User: The target is an SCP2 domain-containing protein: MRFLSADFLSSWAHVDRPKIEDAAGIICIKIDGGPDGKLVVSIVMIDGRVVSAELGSVRGRNLELKMTYELAASLYRGEVDPAVEYMKGEIKVDGEMALWLKLLPVWRERFVSQHFMLVPGELIF

The starting nanobody, numbered sequentially along its chain, is: QVQLVESGGGLVQAGGSLRLSCAASGITINDNIMGWYRQAPGKERELVAGILVRLGVTYYADSVKGRFTISRDNAKNTVYLQMNSLKPEDTAVYYCAATSLRNTDLKYWGQGTQVTVSS

Reply: Every structure and outcome here is a computed prediction, with no experimental confirmation.

User: In the first round, does N30S+L101M strengthen or weaken the complex with the target?

Reply: It strengthens the predicted complex and becomes the parent, the design that further substitutions build on. Binder position 30, in CDR1, has no lasting contact as either Asn or Ser. In CDR3, Met101 keeps the backbone hydrogen bond to target Tyr86 but gives up leucine's packing against it. These contacts don't explain the gain, and neither substitution can be credited alone.

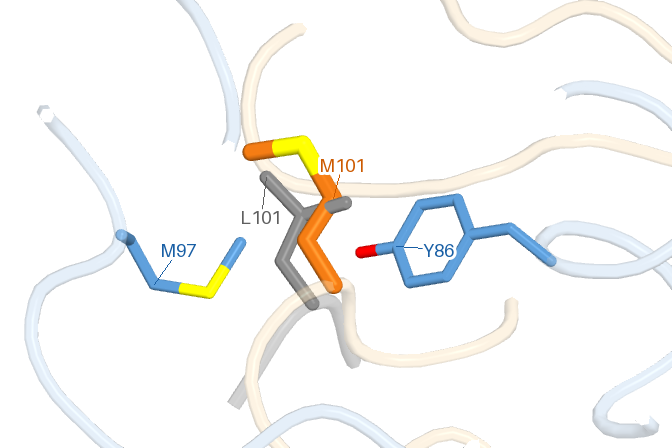
L101M beside target Tyr86 and Met97, with the old side chain gray, the new one orange and target residues blue. These views use one predicted model apiece and draw its polar contacts as dashes; the text counts only contacts that most of the models share.

User: Would the T104P variant outcompete the parent for the target?

Reply: No, it is predicted to lose. Binder Thr104, in CDR3, grazes target Tyr86, Gly89 and Lys92, whereas proline holds no contact. The salt bridge from binder Asp105 to target Lys92 also disappears, perhaps because proline's ring constrains the backbone and misplaces its neighbor.

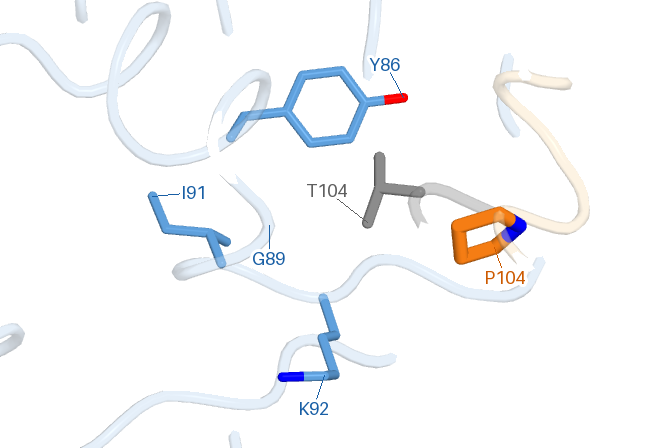
T104P with target Tyr86, Gly89, Ile91 and Lys92.

User: Does the M101F variant lose affinity for the target?

Reply: Yes, much predicted affinity is lost. Phenylalanine rests against target Tyr86 without the backbone hydrogen bond that methionine makes, and binder Leu55 parts from target Leu101. A rigid ring may fit here only by displacing the loop.

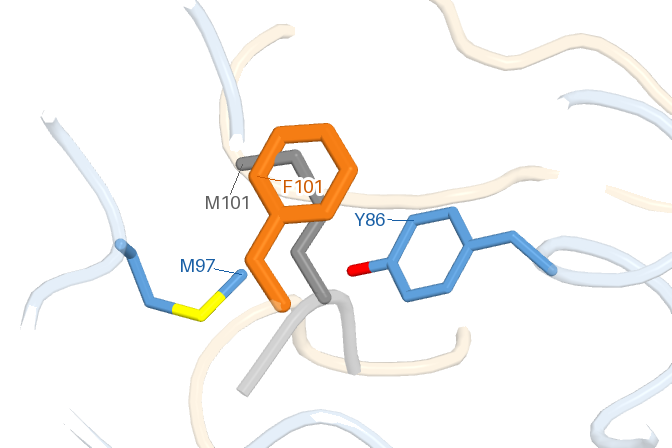
M101F with target Tyr86 and Met97.

User: Does L55F strengthen or weaken the complex?

Reply: It greatly weakens the modelled complex. Binder Leu55, in CDR2, lies against target Leu101 and Pro105, a nonpolar helical surface. Phenylalanine may be too bulky there, but the variant cannot be placed reliably, so its contacts are unknown.

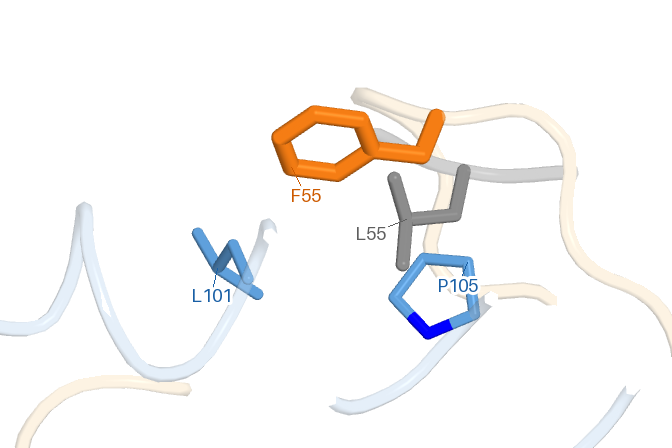
L55F with target Leu101 and Pro105.

User: Would D105N outcompete the parent?

Reply: No, it is expected to lose by a wide margin. Binder Asp105 forms a salt bridge with target Lys92, while asparagine only brushes that lysine. Since the two side chains are similar in size, the missing negative charge is the likely cause.

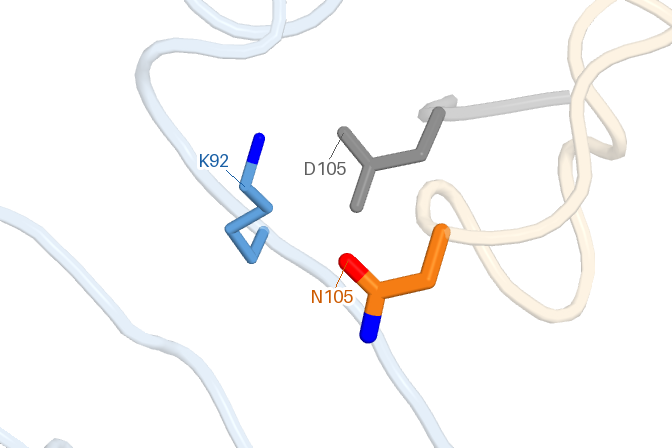
D105N with target Lys92.

User: Does I51F+M101F lose affinity?

Reply: Yes, predicted affinity falls sharply. In the parent, CDR2 residue Ile51 lightly touches target Met87, and binder Met101 hydrogen-bonds through the backbone to target Tyr86. With both phenylalanines, no dependable binding arrangement emerges. M101F is already damaging alone, so the share of I51F is unclear.

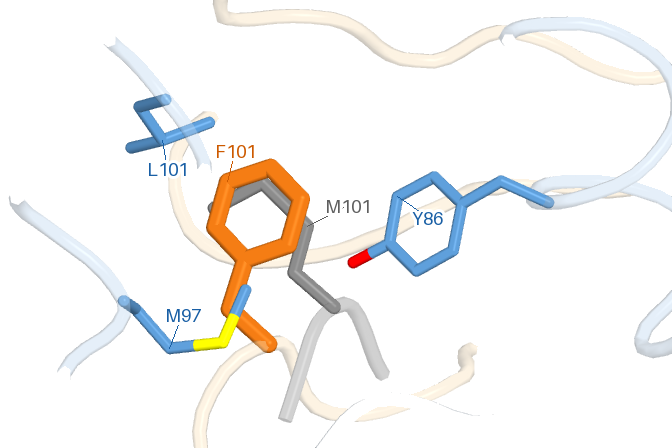
M101F with target Tyr86, Met97 and Leu101.

User: Does R54K+T104I strengthen or weaken the complex?

Reply: It weakens it in the prediction. In CDR2, Lys54 settles against target Leu101, which arginine only skims. Binder Ile104 presses on target Gly89 and Lys92, replacing threonine's faint contacts with those residues and target Tyr86. The closer packing doesn't account for the loss, and either substitution could be responsible.

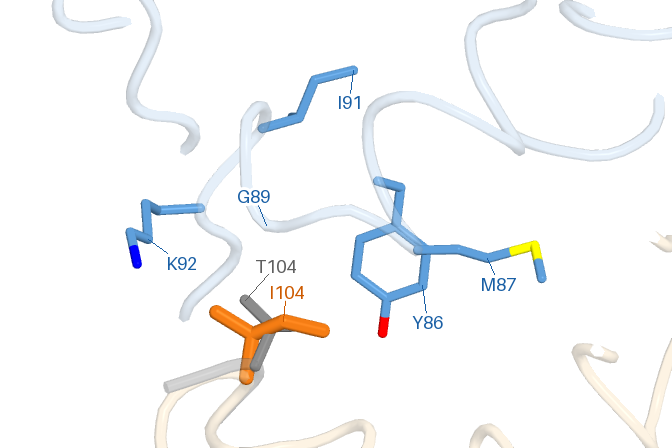
T104I with target Tyr86, Gly89 and Lys92.

User: Would L52F+Y59I outcompete the parent?

Reply: No, the prediction is that it would lose. Both sit in CDR2. Binder Phe52 keeps leucine's contacts with target Tyr86 and Met87 and adds target Ala83, Leu101 and Leu104. Binder Ile59 keeps tyrosine's contact with target Val84 and adds target Met87.

The nanobody shifts, so that its Tyr37 hydrogen-bonds to the backbone of target Met87 and its Leu47 meets target Val84 and Met87. However, binder Leu55 leaves target Pro105, and CDR3 loses both its hydrogen bond to target Tyr86 and its salt bridge. Those losses seem to outweigh the additions, though this round cannot separate the two substitutions.

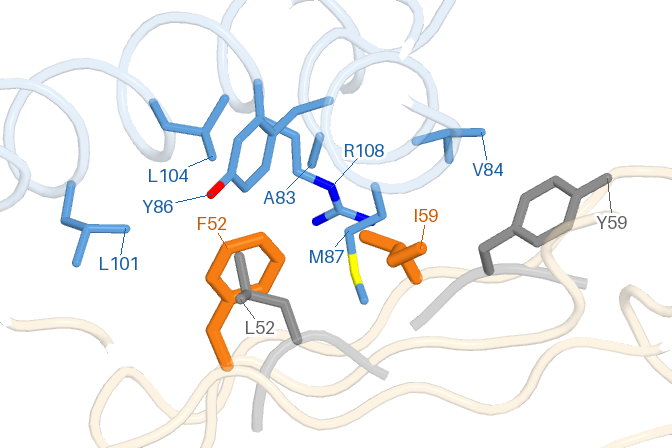
L52F+Y59I with target Ala83, Val84, Tyr86, Met87, Leu101 and Leu104.

User: Does L52W lose affinity?

Reply: Yes, the computed loss is large. Tryptophan extends beyond leucine's partners, target Tyr86 and Met87, to target Ala83, Leu101 and Leu104. Binder Val57 gains contact with target Ala83, but binder Leu55 comes off target Leu101. The large ring probably crowds a patch that leucine already fits.

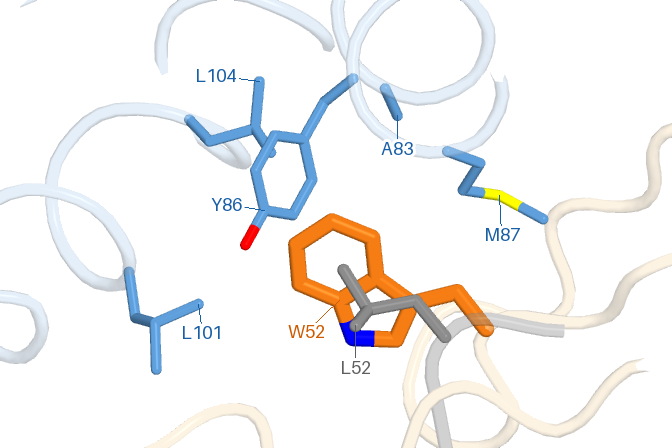
L52W with target Ala83, Tyr86, Met87, Leu101 and Leu104.

User: Does Y59P strengthen or weaken the complex?

Reply: It weakens the predicted complex. Where tyrosine leans on target Val84, proline also reaches target Ala83 and Met87, while binder Leu52 loses target Met87. Proline lacks a backbone amide hydrogen and may strain this stretch of CDR2, offsetting the broader contact.

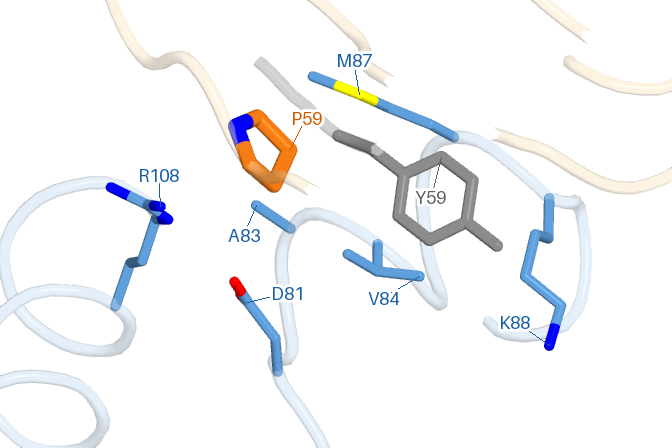
Y59P with target Ala83, Val84 and Met87.

User: Would I33L+V57A outcompete the parent?

Reply: No, it is predicted to fall far behind. In the parent, CDR1 residue Ile33 sits against target Tyr86 and Met87, and CDR2 residue Val57 against target Arg108. The variant's placement is too uncertain to read contacts from. Altered branching at 33, a shorter side chain at 57, or both could loosen the fit.

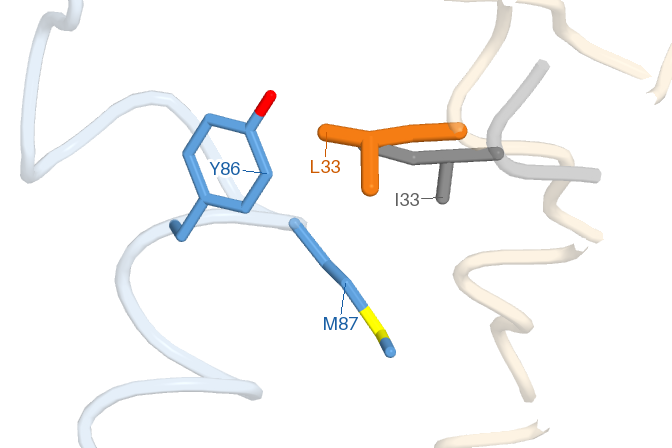
I33L with target Tyr86 and Met87.

User: Does V57M lose affinity?

Reply: No, it gains predicted affinity and becomes the parent, retaining N30S+L101M. Valine reaches only target Arg108, while methionine also covers target Ala83, Met87, Leu104 and Pro105. Binder Thr58 gains a backbone hydrogen bond to target Arg108, although binder Leu52 loses target Met87. A long, flexible, nonpolar side chain seems well suited to spanning these two helical stretches.

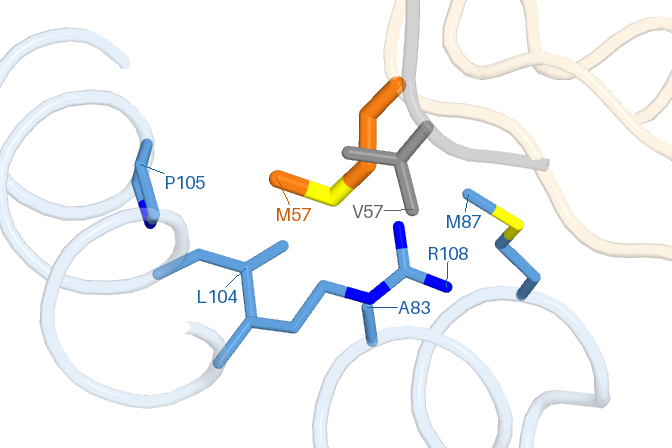
V57M with target Ala83, Met87, Leu104, Pro105 and Arg108.

User: Does T104P+D105N strengthen or weaken the complex?

Reply: It severely weakens the modelled complex. In this parent, binder Thr104 rests on target Tyr86 and Gly89, whereas proline merely grazes target Val93. Binder Asn105 has no stable contact to replace the salt bridge to target Lys92. Binder Met101 picks up target Met97 but loses its backbone hydrogen bond to target Tyr86. Losing both polar links plausibly loosens CDR3.

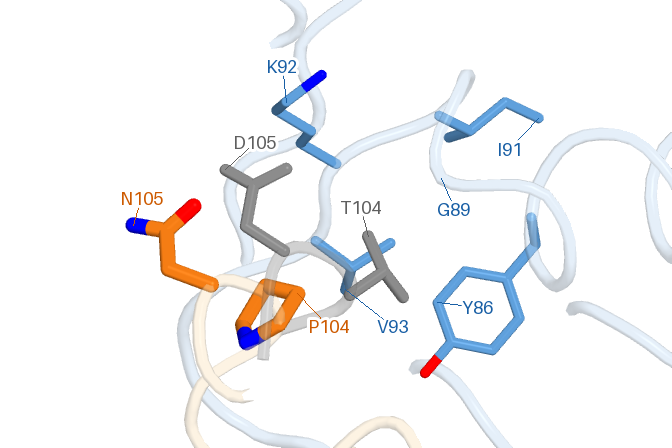
T104P+D105N with target Tyr86, Gly89, Lys92 and Val93.

User: Would T104P alone outcompete this parent?

Reply: No, it is expected to lose. Threonine's packing on target Tyr86 and Gly89 again gives way to a faint touch on target Val93. Both the hydrogen bond from binder Met101 and the salt bridge vanish, even with binder Asp105 present. This suggests that the charge helps only when the loop positions it.

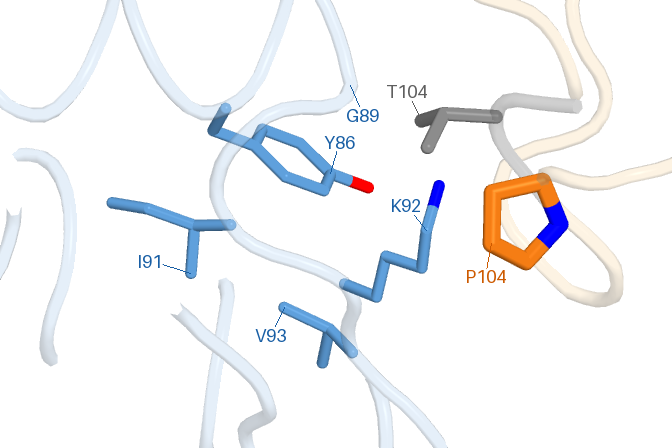
T104P with target Tyr86, Gly89, Lys92 and Val93.

User: Does Y59I lose affinity?

Reply: No, it gains a great deal of predicted affinity and becomes the parent. Isoleucine extends tyrosine's contact with target Val84 to target Ala83 and Met87, while binder Thr104 slips off target Tyr86. A compact, branched side chain appears to suit this nonpolar helix face. Proline reaches the same residues yet loses, so isoleucine's advantage may lie in its shape or in sparing the backbone. The earlier loss with L52F+Y59I may reflect Phe52, although both earlier variants also lack binder Met57.

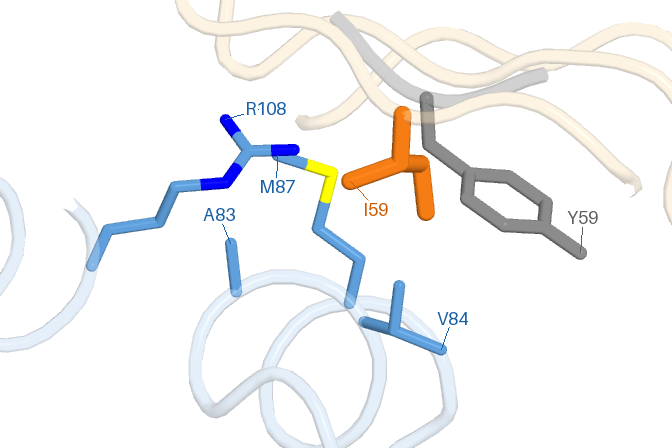
Y59I with target Ala83, Val84, Met87 and Arg108.

User: Does D105M strengthen or weaken the complex?

Reply: It weakens the computed complex. Methionine finds no lasting partner, and the salt bridge to target Lys92 is gone. Binder Thr104 regains target Tyr86 while binder Leu52 loses it. As with asparagine, a neutral side chain seems unable to replace the charge pair.

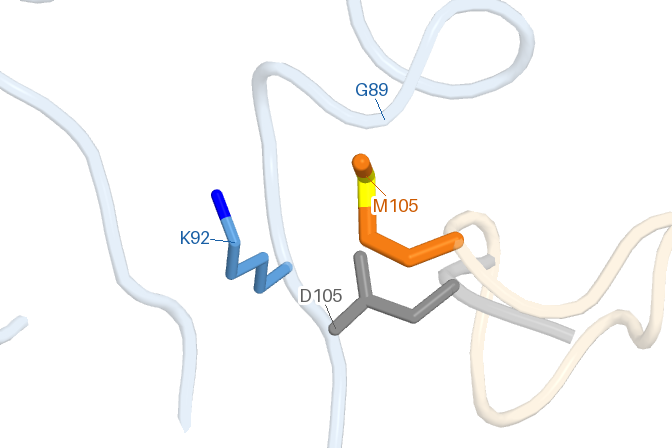
D105M with target Gly89 and Lys92.

User: Would L52F outcompete the parent?

Reply: No, it is predicted to lose. Leucine here contacts target Tyr86, and phenylalanine adds target Met87, Leu101 and Leu104. Binder Tyr37 again hydrogen-bonds to the backbone of target Met87, and binder Leu47 meets target Val84 and Met87. But binder Ile33, Leu55 and Met57 lose target Tyr86, Leu101 and Ala83, respectively. Like tryptophan, this ring apparently makes its contacts at its neighbors' expense.

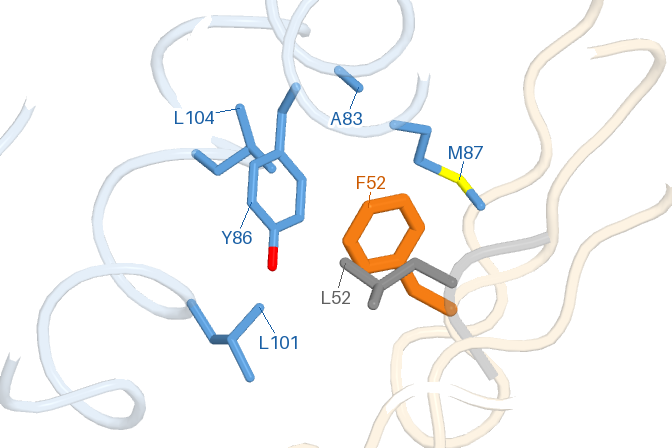
L52F with target Ala83, Tyr86, Met87, Leu101 and Leu104.

User: Which design is best overall?

Reply: The one carrying N30S+V57M+Y59I+L101M, which has a confidently modelled interface and is predicted to bind far better than the starting nanobody.

Its sequence is: QVQLVESGGGLVQAGGSLRLSCAASGITISDNIMGWYRQAPGKERELVAGILVRLGMTIYADSVKGRFTISRDNAKNTVYLQMNSLKPEDTAVYYCAATSMRNTDLKYWGQGTQVTVSS

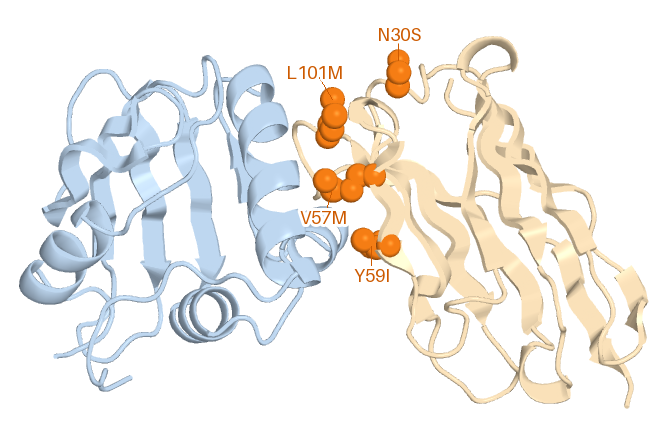
The whole final complex, with the target pale blue, the binder pale orange and side chains that differ from the start as orange spheres.

User: What does this target want from a binder?

Reply: The predictions favor nonpolar, nonaromatic side chains against its helices. The clearest gains come from branched binder Ile59 on target Ala83, Val84 and Met87, and flexible binder Met57 reaching from target Ala83 and Met87 to Leu104, Pro105 and Arg108. Binder Ile33 and Leu52 cover target Tyr86, and binder Leu55 covers target Leu101 and Pro105.

They also favor keeping the polar links: negatively charged binder Asp105 opposite target Lys92, and backbone hydrogen bonds from binder Met101 to target Tyr86 and from binder Thr58 to target Arg108. Binder Arg102 and Thr104 add packing on target Met97 and Gly89, respectively.

They disfavor aromatic rings at binder positions 52, 55 and 101, proline at 59 or 104, and neutral replacements at 105. A side chain that touches more of the target can still lower predicted affinity, particularly when it disturbs the contacts around it.